# Editing a minibinder against a DUF4259 protein

Our target was the DUF4259 domain-containing protein from Intrasporangiaceae.

Target sequence: MARVRTGPFENDDALDFLDQLEEAEPAERPVRVLRALRRVVGTEEYIDAPVMAEAVAAAAVVAASEDPEAVVGERYLPPWLDSDPLDVDEELEELASQALHRALRPDQNEWWELWEEAAATDDVTEVVSRYLEVFGD

Starting binder: SSEEVEEEIEELFREVRRIMFMADILLDELAATGDEEIAERIRRALQIILRLLRRIAELSGSEETFRRFRKERRRFVRLVREFAALQ

In silico complex, binder last:
Amino acid sequence: MARVRTGPFENDDALDFLDQLEEAEPAERPVRVLRALRRVVGTEEYIDAPVMAEAVAAAAVVAASEDPEAVVGERYLPPWLDSDPLDVDEELEELASQALHRALRPDQNEWWELWEEAAATDDVTEVVSRYLEVFGD
Amino acid sequence: SSEEVEEEIEELFREVRRIMFMADILLDELAATGDEEIAERIRRALQIILRLLRRIAELSGSEETFRRFRKERRRFVRLVREFAALQ
Repeated sequence: MARVRTGPFENDDALDFLDQLEEAEPAERPVRVLRALRRVVGTEEYIDAPVMAEAVAAAAVVAASEDPEAVVGERYLPPWLDSDPLDVDEELEELASQALHRALRPDQNEWWELWEEAAATDDVTEVVSRYLEVFGD
Repeated sequence: SSEEVEEEIEELFREVRRIMFMADILLDELAATGDEEIAERIRRALQIILRLLRRIAELSGSEETFRRFRKERRRFVRLVREFAALQ
């Protein structure tokens, strides 16, 4: 069975973002995560794939901070997430949920277009839906 | 040399990202199947990415564009190394 890299951290944009979070002061991490999420929430403009990939990774970090079971088995899970989870407030949780819903909308969404070209939208939707369950939909 | 050149550079970066995305997916398929047709598709994708990166380098007139180019080149090298590991 073919293994497709659909996990939120299984791409270069996500890994670069996670490296930046690891290098940042712990207090700065929620601000960086919130910024990544805001770049895709509420915009009517076309969203480039790297911007969405970063937002999806950011949302997965939020989900993992609330429920570590959400990332069990994920490849490239950052080790600092176990010891230094984010302090997730209601705003951060809501933005993470909104970003993941936006990721699954096909309009003006290069990230989604790439998954369509790869014929893997069902697979990536299943992954994203698992994280949305953490936020209660 | 103007907005037209900057627009061409952005289109080139977008195309590089698109082809690299598909090449990464094909690497997963190659690892699972060993299918030589998939390996050939990856080879062709790598040739196109290299050509696009050379074009970006030719058009680059700023430090910002060159930093973006180096990032994509580093990612291209990673892609080549992963492909070579499967050959």

Nothing here was measured: all structures and effects on binding are computational predictions.

## 1. Mutant F21M/E82W

We began with F21M/E82W, which was predicted to hurt binding badly relative to the starting binder, our first baseline. On the binder's first helix, Phe21 had rested against the target's Leu114 and Trp115, while Glu82, on its third helix, had formed a salt bridge with target Arg5. The mutant had no reliable placement on the target. Losing either the aromatic ring or the charge could have been responsible, and we kept neither edit.

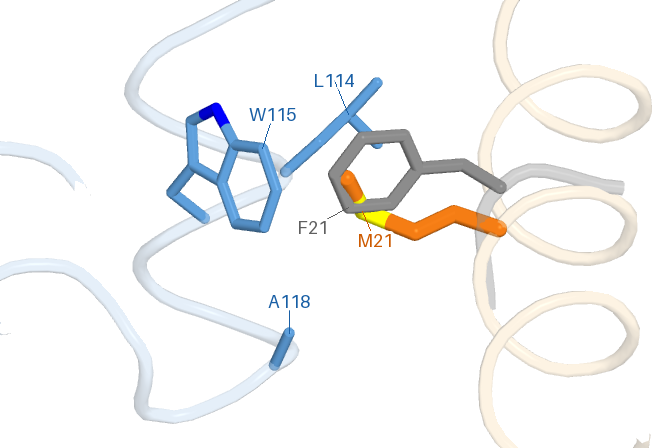
Here is F21M near target Leu114, Trp115 and Ala118, with the old side chain in gray, the new one in orange and target residues in blue. Each close-up shows one of several predicted models, with close polar atoms joined by dashes; the discussion ignores those that don't recur across predictions.

## 2. Mutant L27V/R78I

Introducing L27V/R78I into the binder sharply decreased its predicted affinity, so the baseline stayed. Binder Leu27, on helix 1, had only grazed target Arg5. Binder Arg78, on helix 3, had sat near that same positive charge but paired with target Asp12. No convincing complex emerged. Perhaps the salt bridge outweighed the repulsion, although the shorter valine may also have mattered.

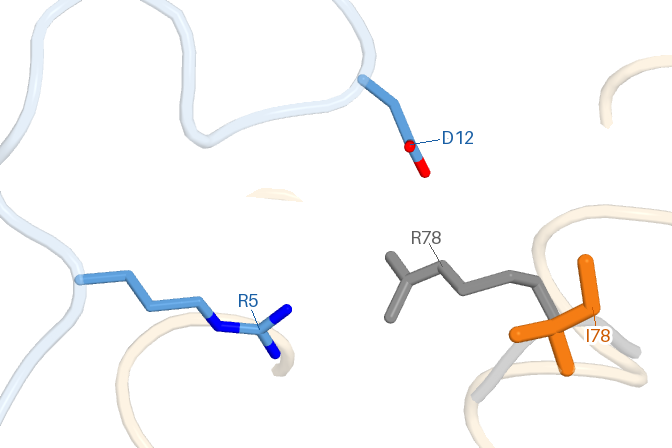
R78I is shown beside target Arg5 and Asp12.

## 3. Mutant F21L/M22K

With F21L/M22K, modelled binding suffered greatly. These neighbours had lain along a target helix, binder Phe21 against Leu114 and Trp115, and binder Met22 against Glu117 and Ala118. Leucine offers less surface than phenylalanine, and lysine is costly to bury, so poorer packing was a plausible cause. The mutant's position was uncertain, and we set it aside.

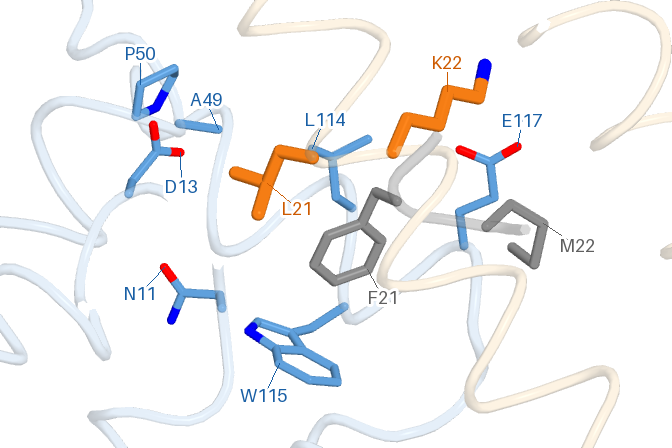
F21L/M22K appears among target residues including Pro50, Leu114, Trp115 and Glu117.

## 4. Mutant F21H/D28E

The F21H/D28E change hurt predicted binding severely and was dropped. Binder Asp28, on helix 1, had nestled against the target loop from Arg3 to Arg5, engaging both the backbone and the charge of Arg5. Glutamate's extra length may have spoiled that fit, or histidine may have been too polar to replace binder Phe21. Without a dependable bound structure, both ideas remained guesses.

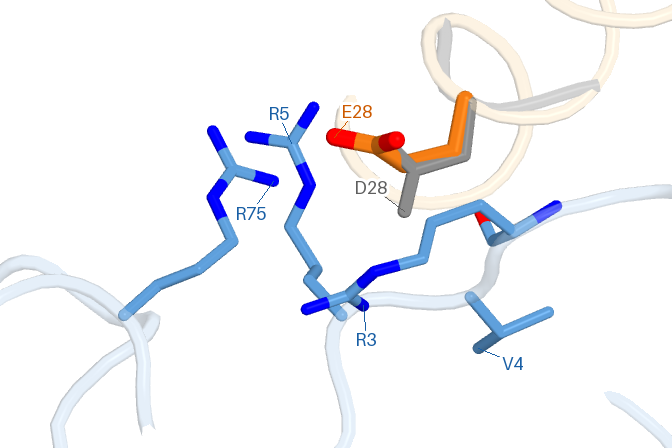
D28E is laid onto the baseline's pose beside target Arg3, Val4 and Arg5.

## 5. Mutant R17K/A32L

Introducing R17K/A32L into helix 1 greatly lowered the computed affinity, and the baseline held. Binder Arg17 had touched target Pro50 and paired with Glu110, while binder Ala32 had met target Ala2. The mutant found no clear docking position. Lysine preserves the charge but lacks arginine's broad, flat hydrogen-bonding group. That may have mattered, as may the added bulk at position 32.

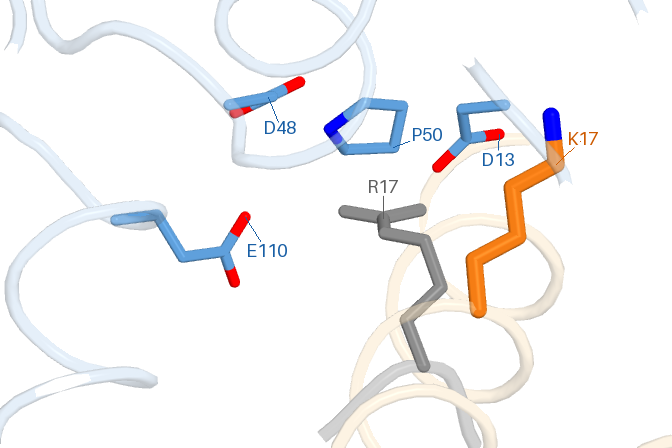
R17K is shown with target Asp13, Asp48, Pro50 and Glu110.

## 6. Mutant R17W/A32I

As for R17W/A32I, predicted binding suffered heavily. Binder Trp17 hydrogen-bonded to target Asp13 and lay against Ala49, Pro50 and Leu114, while binder Ile32 reached target Arg3 as well as Ala2. But the salt bridge to target Glu110 passed from position 17 to binder Arg18, and binder Met22 and Asp28 lost touch with target Ala118 and Val4, respectively. The larger side chains may have disturbed the surrounding fit, and we kept neither.

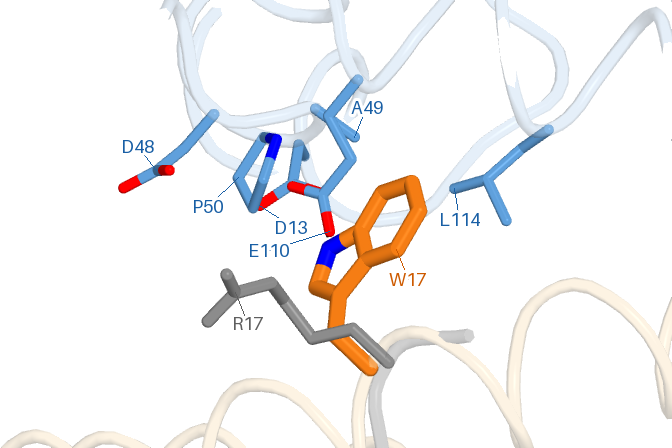
R17W appears amid target Asp13, Ala49, Pro50, Glu110 and Leu114.

## 7. Mutant R14Y/R17F

The R14Y/R17F change was computed to hurt binding badly and went no further. On helix 1, binder Arg14 had bridged target Asp48 and Glu110, and binder Arg17 had shared Glu110. With aromatic rings in their place, no trustworthy complex appeared, suggesting that this acidic patch favored positive partners.

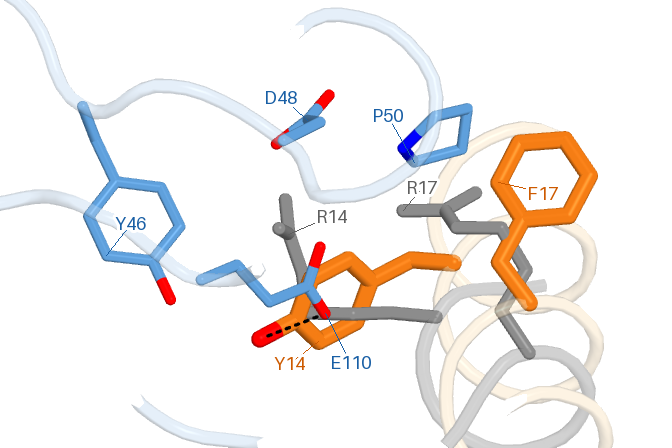
R14Y/R17F is shown near target Tyr46, Asp48, Pro50 and Glu110.

## 8. Mutant R14N/E82W

Putting R14N/E82W into the binder steeply decreased its expected affinity, leaving the baseline in place. Neutral side chains could not reproduce the salt bridges from binder Arg14 to target Asp48 and Glu110, or from binder Glu82 to target Arg5. The binding arrangement was unresolved, and we could not divide the blame between the edits.

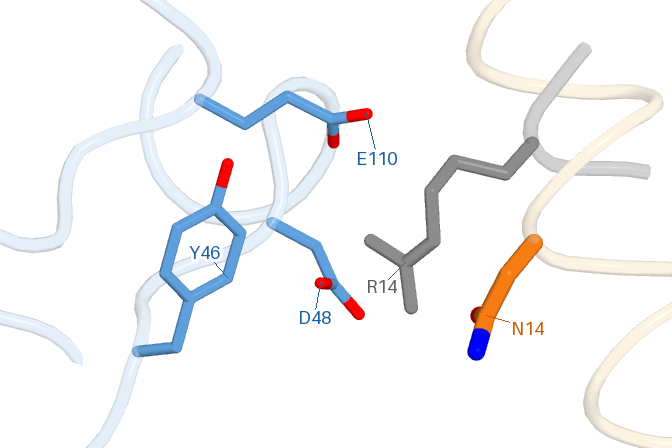
R14N appears beside target Tyr46, Asp48 and Glu110.

## 9. Mutant F21L/R75V

With F21L/R75V, computed binding suffered severely, and we discarded the pair. Binder Arg75, on helix 3, had leaned on target Asp12 and Asp13 and formed salt bridges with Asp13 and Asp16. Valine has neither that reach nor that charge. The mutant could not be placed reliably, though losing the binder's ring against target Leu114 and Trp115 may also have contributed.

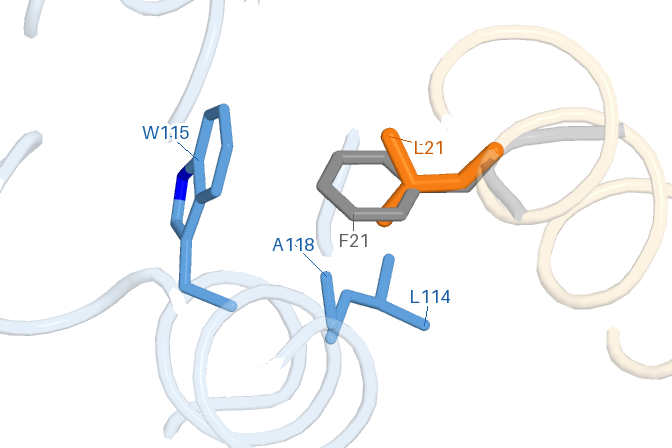
F21L is overlaid on the baseline's pose near target Leu114, Trp115 and Ala118.

## 10. Mutant R18F/R75N

The R18F/R75N change greatly hurt modelled binding and was not retained. Binder Arg18, on helix 1, had stretched along target Leu114 and Glu117, pairing with the latter. Phenylalanine could offer packing but no charge, and binder Asn75 could not balance target Asp13 and Asp16. No settled complex emerged, plausibly because attraction to the acidic surface had fallen.

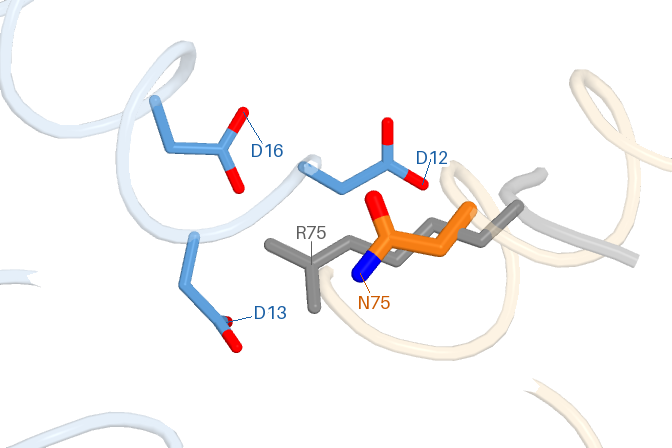
R75N is shown with target Asp12, Asp13 and Asp16.

## 11. Mutant M20H/R54E

Introducing M20H/R54E increased the binder's predicted affinity, and this mutant became the baseline. Neither Met20, on binder helix 1, nor Arg54, on helix 2, had touched the target consistently. Now His20 hydrogen-bonded to target Asp12, and binder Arg75 gained a hydrogen bond to that aspartate's backbone. Binder Glu54 still made no lasting contact. A polar partner for Asp12 was an attractive explanation, but the edits came together, so histidine could not take sole credit.

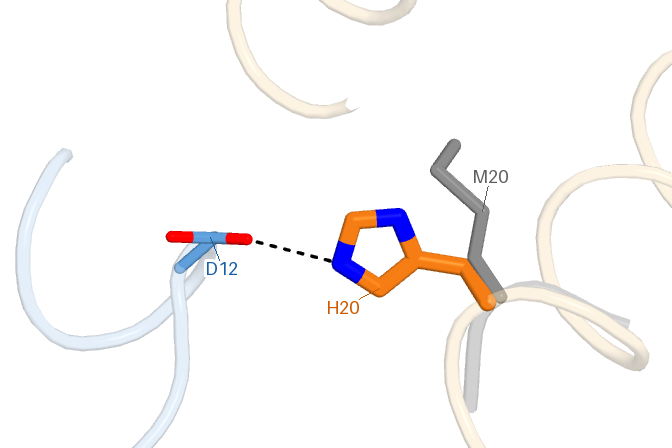
M20H appears next to target Asp12.

## 12. Mutant R14N/R78A

When it came to R14N/R78A, predicted binding suffered greatly, so the new baseline stood. There, binder Arg14 had only brushed target Glu110, while binder Arg78 had paired with target Asp12. Neither replacement held a contact, and the binder shifted. Its Arg17 lost target Glu110, and its Arg18 left target Leu114 and Glu117 for Asp48 and Pro50. One or both of the replaced arginines may therefore have helped keep the helices aligned.

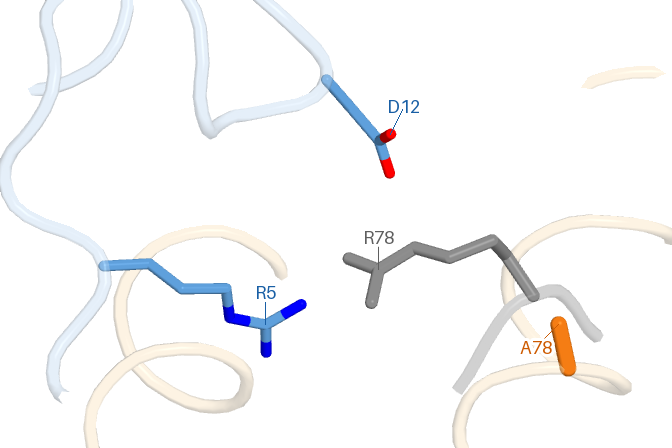
R78A is shown near target Arg5 and Asp12.

## 13. Mutant R17N/D28N

The R17N/D28N change was predicted to hurt binding severely, and we left it behind. Binder Arg17 had paired with target Glu110, and binder Asp28 with target Arg5. Asparagine is much shorter than arginine, and it mimics aspartate's shape without its charge. No credible bound arrangement emerged, consistent with a need for charge at one or both sites.

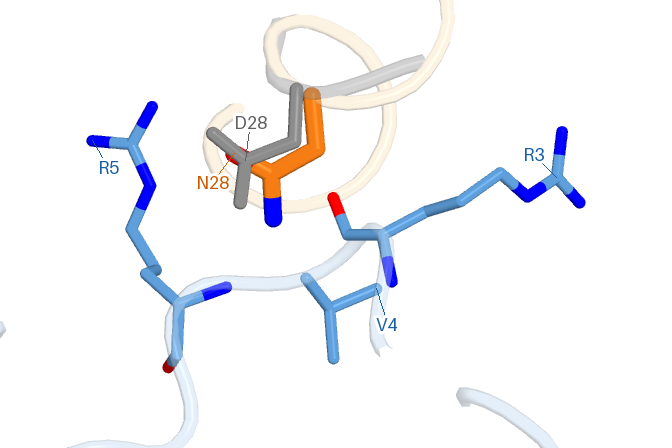
D28N is laid onto the baseline's pose alongside target Arg3, Val4 and Arg5.

## 14. Mutant R17K/F21I

Introducing R17K/F21I sharply reduced the modelled affinity, and the baseline was unchanged. Binder Arg17 had met target Pro50 and Glu110, and binder Phe21 had covered target Leu114 and Trp115. The edits preserved positive charge and hydrophobicity, yet the mutant's placement was doubtful. This suggested that side-chain shape mattered too.

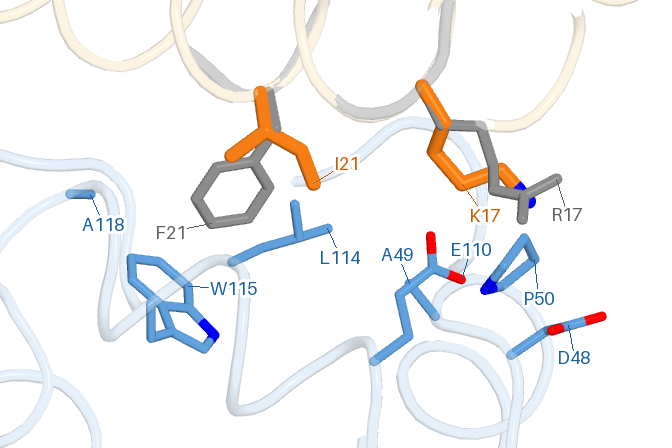
R17K/F21I is overlaid on the baseline's pose near target Pro50, Glu110, Leu114 and Trp115.

## 15. Mutant M22H/I25L

With M22H/I25L, predicted binding improved, and both helix 1 edits joined the baseline. Binder Met22 had rested on target Ala118, and His22 kept that contact while also touching and hydrogen-bonding to Glu117. Binder Ile25 had merely skimmed target Val4, Trp115 and Ala118, whereas Leu25 settled against Trp115. Elsewhere, binder Arg14 packed against target Glu110, and binder Arg75 lost its hydrogen bond to the target backbone. Histidine's polar ring, leucine's different branching, or both could have explained the gain.

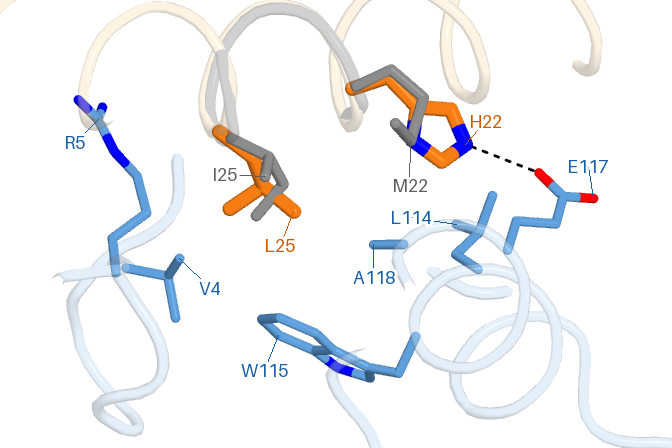
M22H/I25L appears with target Val4, Trp115, Glu117 and Ala118.

## 16. Mutant R75Y/R78W

The R75Y/R78W change was roughly neutral for predicted binding, so we kept the baseline. Binder Tyr75 replaced the salt bridges to target Asp13 and Asp16 with hydrogen bonds and also bonded to the backbone of Asp12. Binder Trp78 made no steady contact, giving up arginine's pairing with Asp12. Binder His20 lost its hydrogen bond, Arg14 lost its bridge to target Glu110, and binder Glu10 approached the like-charged target Asp48. New salt bridges from binder Arg17 and Lys71 to target Asp48 and Asp13, respectively, may have helped offset those costs.

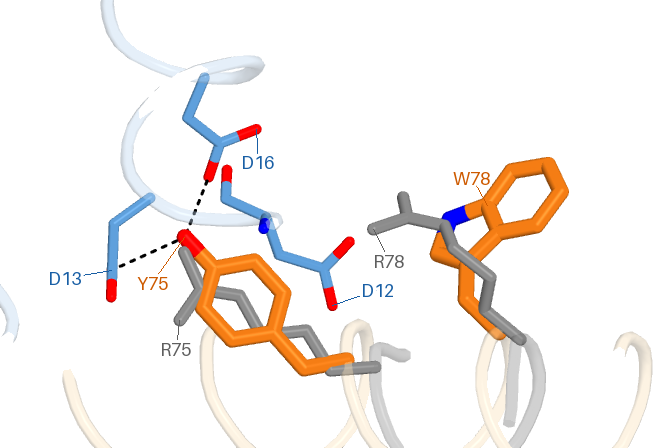
R75Y/R78W is shown beside target Asp12, Asp13 and Asp16.

## What this target wants from a binder

Our best design was mutant 15, carrying M20H/M22H/I25L/R54E. It had a confidently modelled interface and was predicted to bind far better than the start.

Final binder: SSEEVEEEIEELFREVRRIHFHADLLLDELAATGDEEIAERIRRALQIILRLLERIAELSGSEETFRRFRKERRRFVRLVREFAALQ

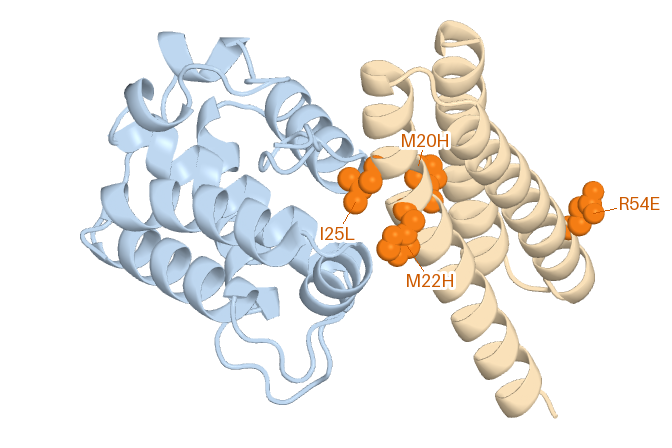
The whole final complex shows the target in pale blue and the binder in pale orange, with side chains that differ from the start as orange spheres.

So what did the predictions favor? Helix 1 carried a hydrophobic centre, with binder Phe21 against target Leu114 and Trp115, and binder Leu25 against Trp115. Around it lay complementary charges. Binder Arg14, Arg17 and Arg18 faced target Asp48, Glu110 and Glu117, while binder Asp24, Asp28 and Glu82 gathered around target Arg5. On helix 3, Arg75 and Arg78 met the target's Asp12, Asp13 and Asp16, although tyrosine and tryptophan together were tolerated there.

The predicted gains preserved this framework and included histidines at binder positions 20 and 22, within hydrogen-bonding reach of target Asp12 and Glu117. Because edits always came in pairs, lessons about single positions remained inferences. With that caution, the predictions argued against replacing binder Phe21, Arg17 or Asp28, even conservatively, and against trading the interface arginines for short, neutral side chains.